# What Makes a Better Binder for UPF0200 Protein APE_1753.1

One arginine stands out on UPF0200 protein APE_1753.1, from Aeropyrum. It sits in a target helix, where two glutamates of a small helical binder pair with it. Every structure and outcome described here is a computed estimate, not a measurement, and would need experiments to confirm it.

Target sequence: MASPNRLIVAVTGLPGSGKSVVARIVAEELGLEVKVMGDVVREETVRRGLEPTPENVERVARMLREELGRAAVAKLLAERLEPGRSYVLDGLRSVEEAEVLARAGWRVFIIGVYAPRKQRLERLMRRRRSGETLWEVLELRDASNIELGVGEALALSDYLIVNTGSLEDLEFEARRAARVAICGGDP

Starting binder sequence: SKLPSLEEQVEQLASIEAKIDYAEEQGDEALAKRLKQIRKDFLRASRNGEITEEVSARFEALVDRVFNN

This is the structural model for those sequences.
């Protein structure tokens, strides 16, 4: 039987939204381990005998989805998580992934992190050399993520953080979202 | 003819960007500059819906030629 206290707080958002900051704060507030979806793909890449270069990781992610569907990475994650433990998941890409984890016995609470594209671009540009290429990189990555299901996951999230303010505002909202996620637990 | 998916285009972009990162780590500014121009041209083609399998293969060959020389 599934444990009544098995919680996954799954964080979703487009690149530069602040989702990893939210995941870290929620994990700190709840005392939970963070699992990063990209790390699951990197681990699988290594298991397949490939160097976990960005190219190989993207290729394996695509192959997994072709083989097992949009929720492929969540299926692998479910096999690797310890039963009876709660986690924060950084990088939920579709509601189908949440459904897989729910069928595996976890109560899944989705936090969406939204920021306007212009603000997301500004944050990403601070980390890289500036130029037109960064805008077009973001355009292609956004389109791909939306096609994978991030837009729907944001729309159907249990809690939505609109990250248009300060870092302090984001941290406050992340702690509130964490408390809401706990209050939705079994009696 | 078959058009590469957005996921396949992101995969190809990741390959180009990894080579740019490598060139920058090695301090090879000329190589990094050439690879960044290829990335710009690739992204422009992607935005315009021009990435066919044939165009994708030509970009791959161009990157390989530039990176290995």
């Amino acid at each position: 039987m599934a444990s009544p206290n098995r919680l996954i707080v799954a964080v979703t958002g487009l690149p530069g939204s602040g989702k990893s900051v939210v995941a870290r704060i929620v994990a700190e507030e709840l005392g939970l381990e963070v699992k990063v979806m990209g790390d699951v793909v990197r681990e699988e890449t290594v298991r397949r005998g490939l160097e976990p270069t960005p190219e190989n990781v993207e290729r394996v992610a695509r192959m997994l989805r072709e083989e097992l569907g949009r929720a492929a990475v969540a299926k692998l994650l479910a096999e690797r998580l310890e039963p009876g433990r709660s986690y924060v998941l950084d990088g939920l890409r579709s509601v189908e992934e949440a459904e897989v984890l729910a069928r595996a016995g976890w109560r899944v609470f989705i936090i969406g992190v939204y920021a306007p594209r212009k603000q997301r671009l500004e944050r990403l540009m601070r980390r890289r050399r500036s130029g037109e290429t960064l805008w077009e990189v973001l355009e292609l990555r956004d389109a791909s993520n939306i096609e994978l299901g991030v837009g729907e996951a944001l729309a159907l999230s249990d809690y939505l953080i609109v990250n248009t303010g300060s870092l302090e505002d984001l941290e406050f909202e992340a702690r509130r979202a964490a408390r809401v996620a706990i209050c939705g637990g079994d009696p | 003819s078959k058009l590469p998916s957005l996921e396949e285009q992101v995969e190809q972009l990741a390959s180009i960007e990894a080579k740019i990162d490598y060139a920058e780590e090695q301090g090879d500014e000329a190589l990094a500059k050439r690879l960044k121009q290829i990335r710009k041209d690739f992204l422009r083609a992607s935005r315009n819906g021009e990435i066919t399998e044939e165009v994708s293969a030509r970009f791959e060959a161009l990157v390989d030629r530039v990176f290995n020389n």

That arginine is the target's R62, held by the binder's E8 and E11. Nearby, E11 also pairs with the target's R59, and E7 with its R65. All three glutamates lie on binder helix 1, as do L6, V10 and L13, which pack against the target around A143, L140 and V137. Binder helix 2 adds L43, against the target's E136 and V137, and R47, paired with its E136 and E139.

The starting binder is the first parent sequence. A mutant replaces it only when predicted to bind better.

## E8Q, S46A and V55I

On binder helix 1, E8 packs on the target's R62 and forms a salt bridge with it, close to the like-charged E66. On helix 2, S46 just grazes the target's L140. On helix 3, V55 has no steady target contact. If E8Q, S46A and V55I were made together, would you call the result a stronger or weaker binder?

Prediction: Weaker. Q8 still packs on R62, but the salt bridge is gone. A46 and I55 make no steady contact, while R47 gains packing on E136. A likely reason is that neutral glutamine cannot answer R62's positive charge, though the three substitutions are not separated. The parent sequence stays.

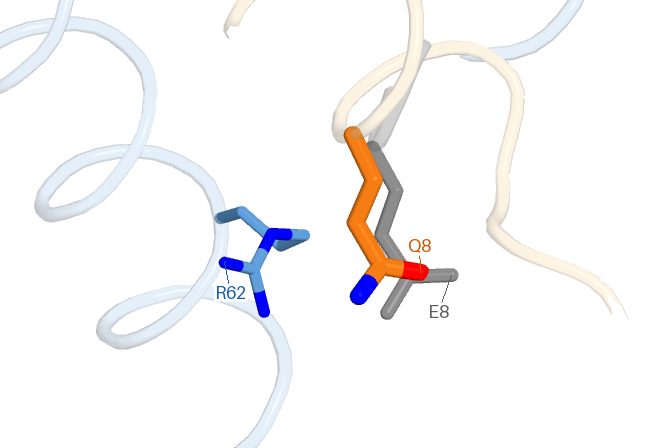
Close-up of E8Q beside the target's R62, with the old side chain in gray, the new one in orange and the target residue in blue. In every panel, a dashed line is a polar contact in that particular model; the description keeps to bonds found in a majority of the models.

## A14N, R39M and N48R

A14, on binder helix 1, packs on the target's P54. On helix 2, R39 brushes the target's T133 and N48 has no steady contact. Does combining A14N, R39M and N48R leave the target bound more firmly than the parent sequence does?

Prediction: No, just about as firmly. N14 gives up the packing on P54 but hydrogen-bonds to the target's R141. M39 brushes E132, and R48 stays uninvolved. E7 adds a salt bridge with R93, while E11 exchanges R59 for R65 and comes near the like-charged E58. Gains and losses plausibly cancel. The parent sequence stays.

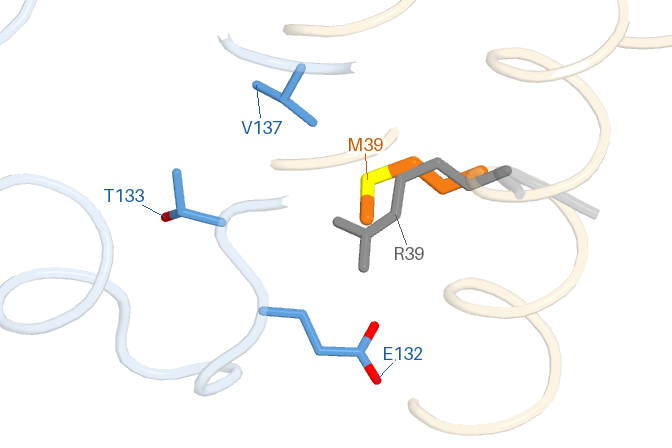
Close-up of R39M with the target's E132, T133 and V137.

## E7D, E11S and K40V

On helix 1, E7 forms a salt bridge with the target's R65 and packs on L148. E11 packs on E58 and R59 and pairs with R59 and R62. On helix 2, K40 lightly touches T133. Do E7D, E11S and K40V together weaken or strengthen the binder's grip on the target?

Prediction: They weaken it. D7 keeps its salt bridge but loses L148, S11 retains only packing on E58, and S15 no longer packs on E55. V40 does pack on T133. The short, neutral serine cannot pair with R59 and R62, which probably contributes to the loss. The parent sequence stays.

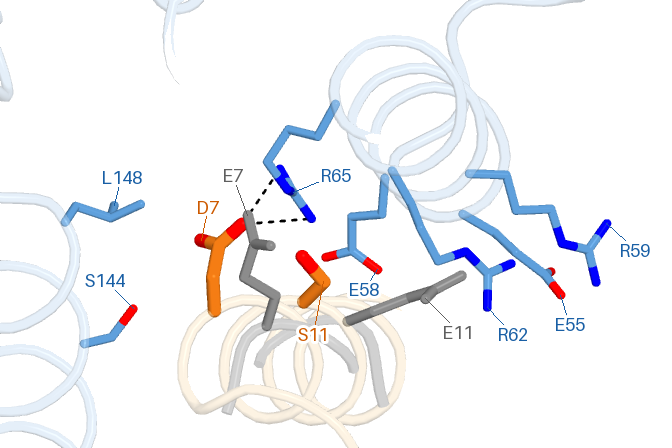
Close-up of E7D and E11S with the target's E55, E58, R59, R62, R65, S144 and L148.

## S46P and R47G

These neighbors sit on binder helix 2. S46 has only slight contact with the target's L140, whereas R47 forms salt bridges with E136 and E139. Good or bad for binding: S46P with R47G?

Prediction: Bad, by a wide margin. The mutant has no reliably modelled placement on the target, so its new contacts cannot be read. Proline and glycine both tend to destabilize helices, a plausible cause here, but the pair cannot be untangled. The parent sequence stays.

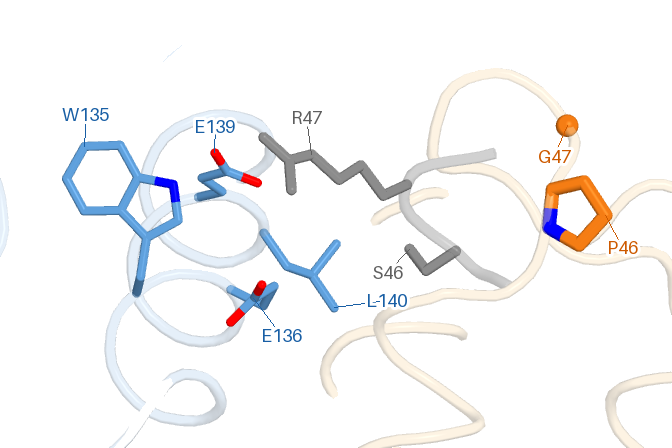
Close-up of R47G and S46P, with the mutant laid onto the earlier design's pose, near the target's W135, E136, E139 and L140.

## E7K, S15A and L43A

On helix 1, E7 pairs with the target's R65 and packs on L148, while S15 hydrogen-bonds to E55 and packs on it. On helix 2, L43 packs on E136 and V137. How does the mutant carrying E7K, S15A and L43A stack up against the parent sequence on binding?

Prediction: Far behind it. The model finds no dependable bound arrangement, leaving the fate of each contact unknown. E7K puts a positive charge where a negative one faced R65, so repulsion is a reasonable suspicion, but not an isolated cause. The parent sequence stays.

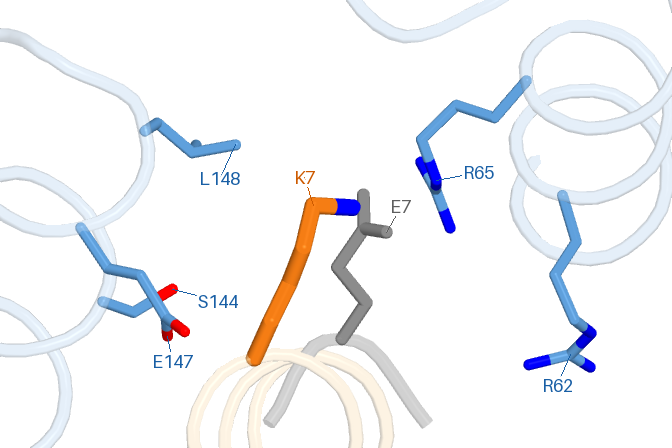
Close-up of E7K with the target's R62, R65, S144, E147 and L148.

## L13I and S46A

L13, on helix 1, packs on the target's V137 and L140. S46, on helix 2, only skims L140. If L13I and S46A were made, would you call the result a stronger or weaker binder?

Prediction: Weaker. I13 merely grazes V137 and L140, and A46 has no steady contact. D21 gains a salt bridge with R128, but E11 loses the one with R59; E8 is no longer close to E66. Isoleucine is as greasy as leucine but differently shaped, so a poorer fit is a fair inference. The parent sequence stays.

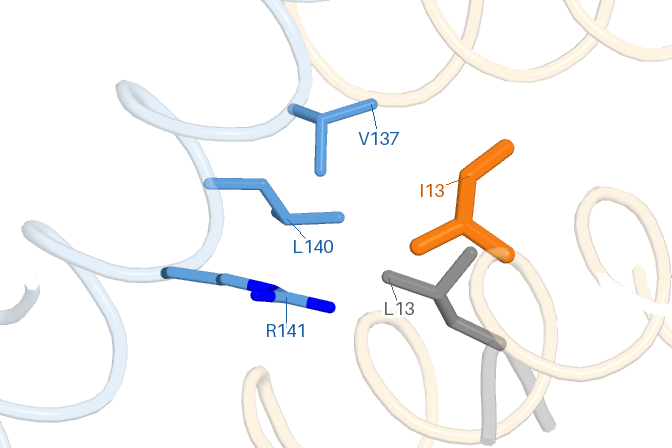
Close-up of L13I with the target's V137, L140 and R141.

## L6N, L43Y and S46L

L6, on helix 1, packs on the target's A143, S144 and E147. On helix 2, L43 packs on E136 and V137, and S46 has a faint contact with L140. Does the mutant with L6N, L43Y and S46L hold the target more firmly than the parent sequence does?

Prediction: No, far less firmly. Its position on the target cannot be modelled with confidence, so nothing can be said of its contacts. Tyrosine and leucine are bulkier than the residues they replace on helix 2, and crowding there is one possibility. The parent sequence stays.

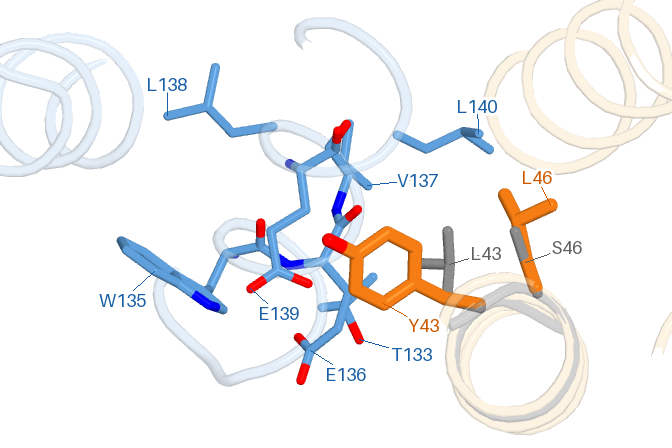
Close-up of L43Y and S46L, with the mutant laid onto the earlier design's pose, near the target's T133, W135, E136, V137, L138, E139 and L140.

## L6I and E17I

Both positions are on helix 1. L6 packs on the target's A143, S144 and E147; E17 forms a salt bridge with R128, in a target loop. Do L6I and E17I weaken or strengthen the binder's grip?

Prediction: They weaken it greatly. Again no trustworthy bound pose emerges. I17 has no charge to offer R128, which may explain part of the loss, although L6I changes at the same time. The parent sequence stays.

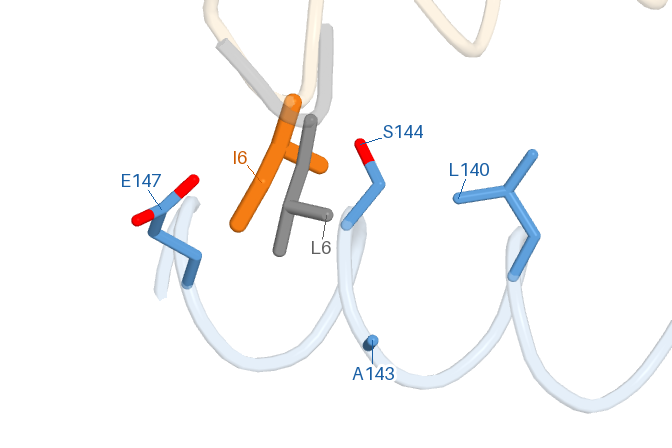
Close-up of L6I, with the mutant laid onto the earlier design's pose, near the target's L140, A143, S144 and E147.

## E8P and E17A

E8 packs on the target's R62 and pairs with it, near the like-charged E66. Farther along helix 1, E17 pairs with R128. Good or bad for binding: E8P with E17A?

Prediction: Bad, and severely so. The predicted complex is too uncertain to show what replaces the old contacts. Neither proline nor alanine carries a charge, so both arginines probably lose a partner; the two effects remain tangled. The parent sequence stays.

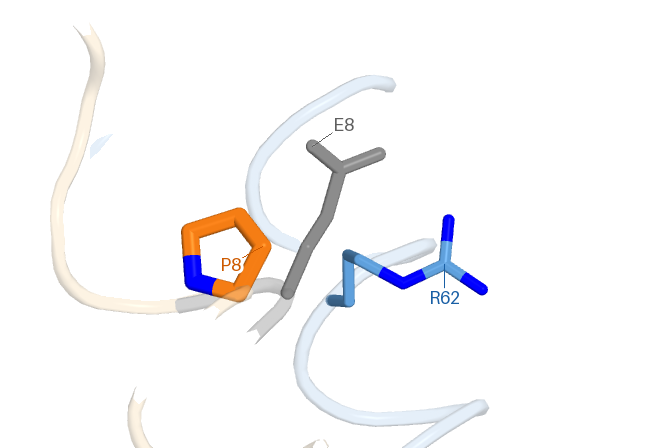
Close-up of E8P with the target's R62.

## A14W, K19N and R39Y

On helix 1, A14 packs on the target's P54 and K19 lightly touches E55. On helix 2, R39 brushes T133. How does the mutant with A14W, K19N and R39Y compare with the parent sequence on binding?

Prediction: Far behind it. The model cannot place this mutant convincingly. Tryptophan is much larger than the alanine that sat against P54, so a clash is plausible, but the other two substitutions may also matter. The parent sequence stays.

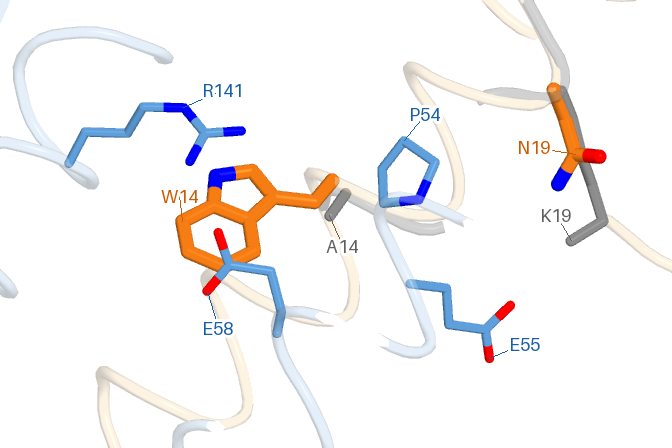
Close-up of A14W and K19N, with the mutant laid onto the earlier design's pose, near the target's P54, E55, E58 and R141.

## E7R and R39L

E7, on helix 1, forms a salt bridge with the target's R65 and packs on L148. R39, on helix 2, has slight contact with T133. If E7R and R39L were made, would the result be a stronger or weaker binder?

Prediction: Weaker. R7 packs on R65 and L148, but now sets like charges together. L39 touches T133 as lightly as R39 did. L13 gains packing on R141, while E8 loses its salt bridge with R62 and E11 its one with R59. Repulsion between R7 and R65 is the likeliest contributor. The parent sequence stays.

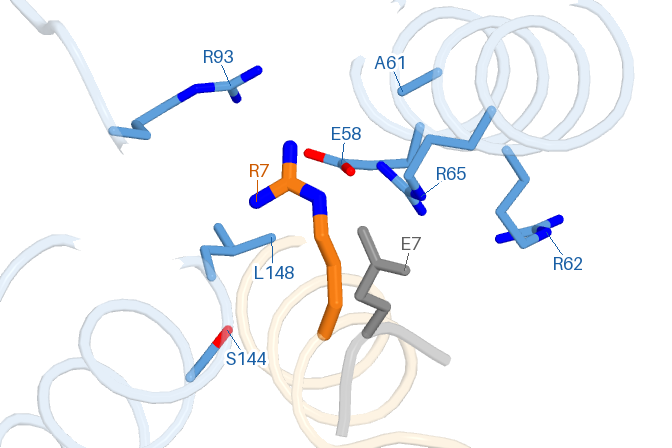
Close-up of E7R with the target's E58, A61, R62, R65, R93, S144 and L148.

## P4V, L6K and R39M

P4 lies in a loop without steady target contact. L6, on helix 1, packs on the target's A143, S144 and E147, and R39, on helix 2, brushes T133. Does the mutant with P4V, L6K and R39M bind the target more firmly than the parent sequence?

Prediction: Yes, more firmly. K6 keeps all three contacts and adds L140. V4 remains uninvolved, and M39 still brushes T133. E7 trades packing on L148 for a backbone hydrogen bond to E147, K40 packs on E132 and T133, and E8 is no longer close to E66. Lysine's long chain and positive charge plausibly suit a patch containing E147, though credit cannot be assigned to one substitution. This mutant becomes the parent sequence.

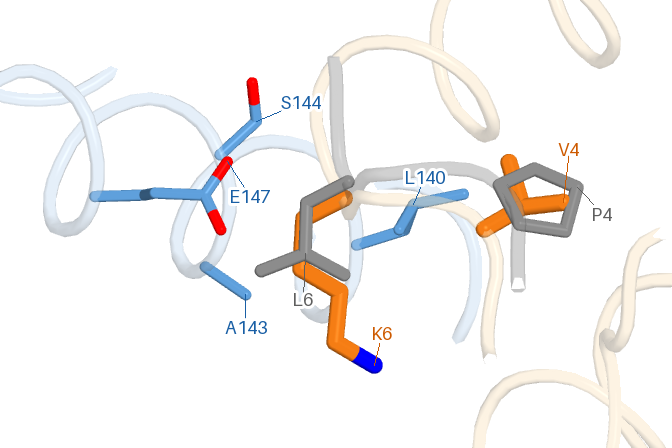
Close-up of L6K and P4V with the target's L140, A143, S144 and E147.

## K6L and S15G

Both positions are on helix 1. K6 now packs on the target's L140, A143, S144 and E147; S15 hydrogen-bonds to E55 and packs on it. Do K6L and S15G weaken or strengthen the grip?

Prediction: They strengthen it. L6 packs on A143 and S144 only, and G15 just grazes E55. E7 regains L148 but loses its backbone hydrogen bond to E147, A14 packs on P54, and K40 gives up E132 and T133. E11 also comes near the like-charged E55. These contacts do not clearly explain the gain. This mutant, keeping V4 and M39, becomes the parent sequence.

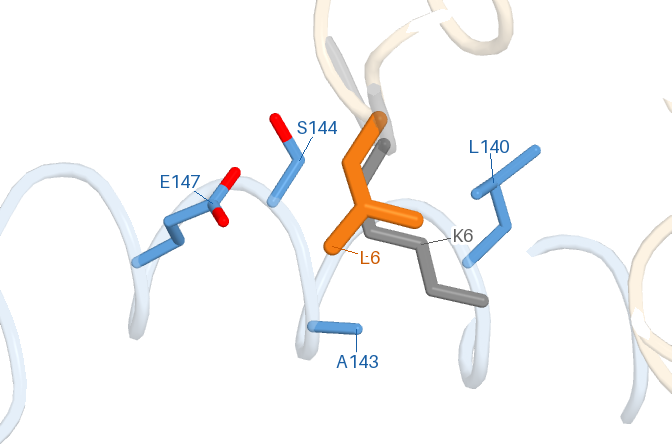
Close-up of K6L with the target's L140, A143, S144 and E147.

## F42V and R47V

On helix 2, F42 lightly touches the target's L140, while R47 packs on E136 and forms salt bridges with E136 and E139. Good or bad for binding: F42V with R47V?

Prediction: Bad, by a large margin. No secure placement is predicted. Uncharged valine cannot replace R47's salt bridges, a probable factor, but F42V is not tested apart from it. The parent sequence stays.

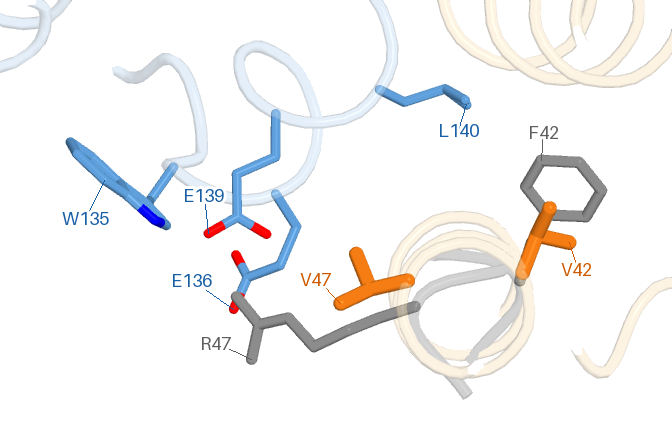
Close-up of R47V and F42V, with the mutant laid onto the earlier design's pose, near the target's W135, E136, E139 and L140.

## E17L and D21N

On helix 1, E17 now forms salt bridges with both R128 and R141 of the target, and D21 grazes R128. How does the mutant with E17L and D21N stack up against the parent sequence?

Prediction: Far behind it. Its bound pose is not resolved with confidence. Both substitutions remove negative charge near target arginines, which plausibly hurts, but their shares are unknown. The parent sequence stays.

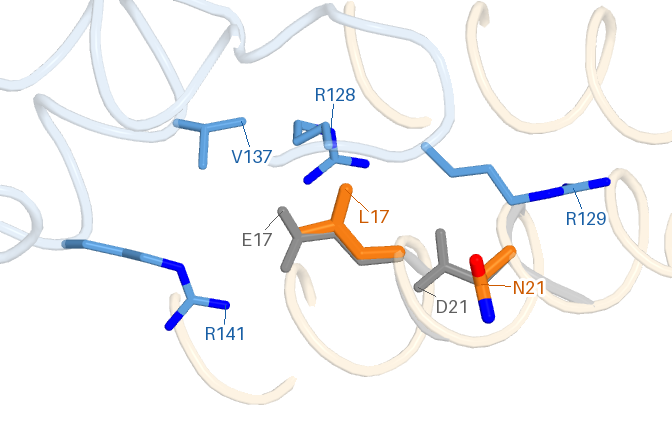
Close-up of E17L and D21N, with the mutant laid onto the earlier design's pose, near the target's R128, R129, V137 and R141.

## A18E and K40L

A18, on helix 1, packs on the target's P54. K40, on helix 2, packs on L134, in a target loop. If A18E and K40L were made, would you call the result a stronger or weaker binder?

Prediction: Weaker, by a large margin. E18 only grazes P54, while L40 still packs on L134. E8 gains a salt bridge with R62, but E7 loses packing on R62 and L148, and E11 is no longer near E55. The larger, charged glutamate probably suits P54 less well than alanine. The parent sequence stays.

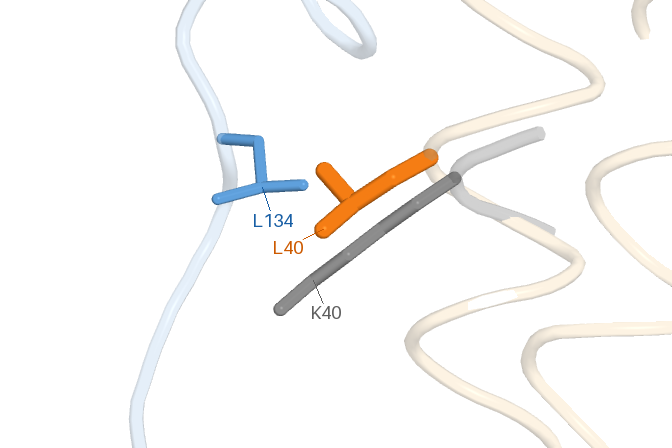
Close-up of K40L with the target's L134.

## The best design

The overall best is the mutant that introduced K6L and S15G. It differs from the starting binder by P4V, S15G and R39M, since position 6 is leucine again, and is predicted to bind far better than the start.

Final binder sequence: SKLVSLEEQVEQLAGIEAKIDYAEEQGDEALAKRLKQIMKDFLRASRNGEITEEVSARFEALVDRVFNN

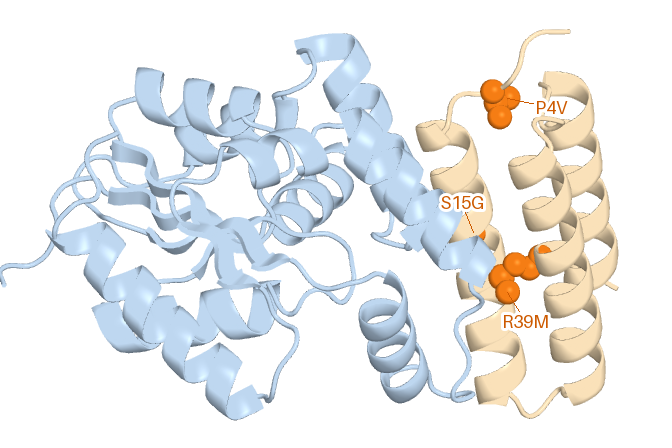
The whole final complex, with the target in pale blue, the binder in pale orange and the side chains that differ from the start as orange spheres.

## What this target wants from a binder

The predictions favor a binder helix 1 with acidic side chains facing the target's arginines: E7, E8 and E11 toward R59, R62 and R65, and E17 toward R128 and R141. Neutral or positive replacements at these positions appear only in mutants predicted to be weaker, though always alongside other substitutions. On helix 2 the charges reverse, and R47 suits the target's E136 and E139.

Between the charges, leucine looks best at 13 and 43. Position 6 accepts leucine or lysine within favorable combinations, while asparagine and isoleucine appear only in much weaker ones. Near P54, small residues at 14 and 18 are the safer choice; A14N appears in a mutant that holds level.

Position 15 depends on its company or its exact side chain: glycine belongs to the best design, alanine to a much weaker mutant. M39 and V4 are compatible with strong predicted binding, but their own contributions are unproven. Above all, the predictions advise against positive charge at 7, lost charge at 17 or 47, bulk at 14, and proline within the binding helices.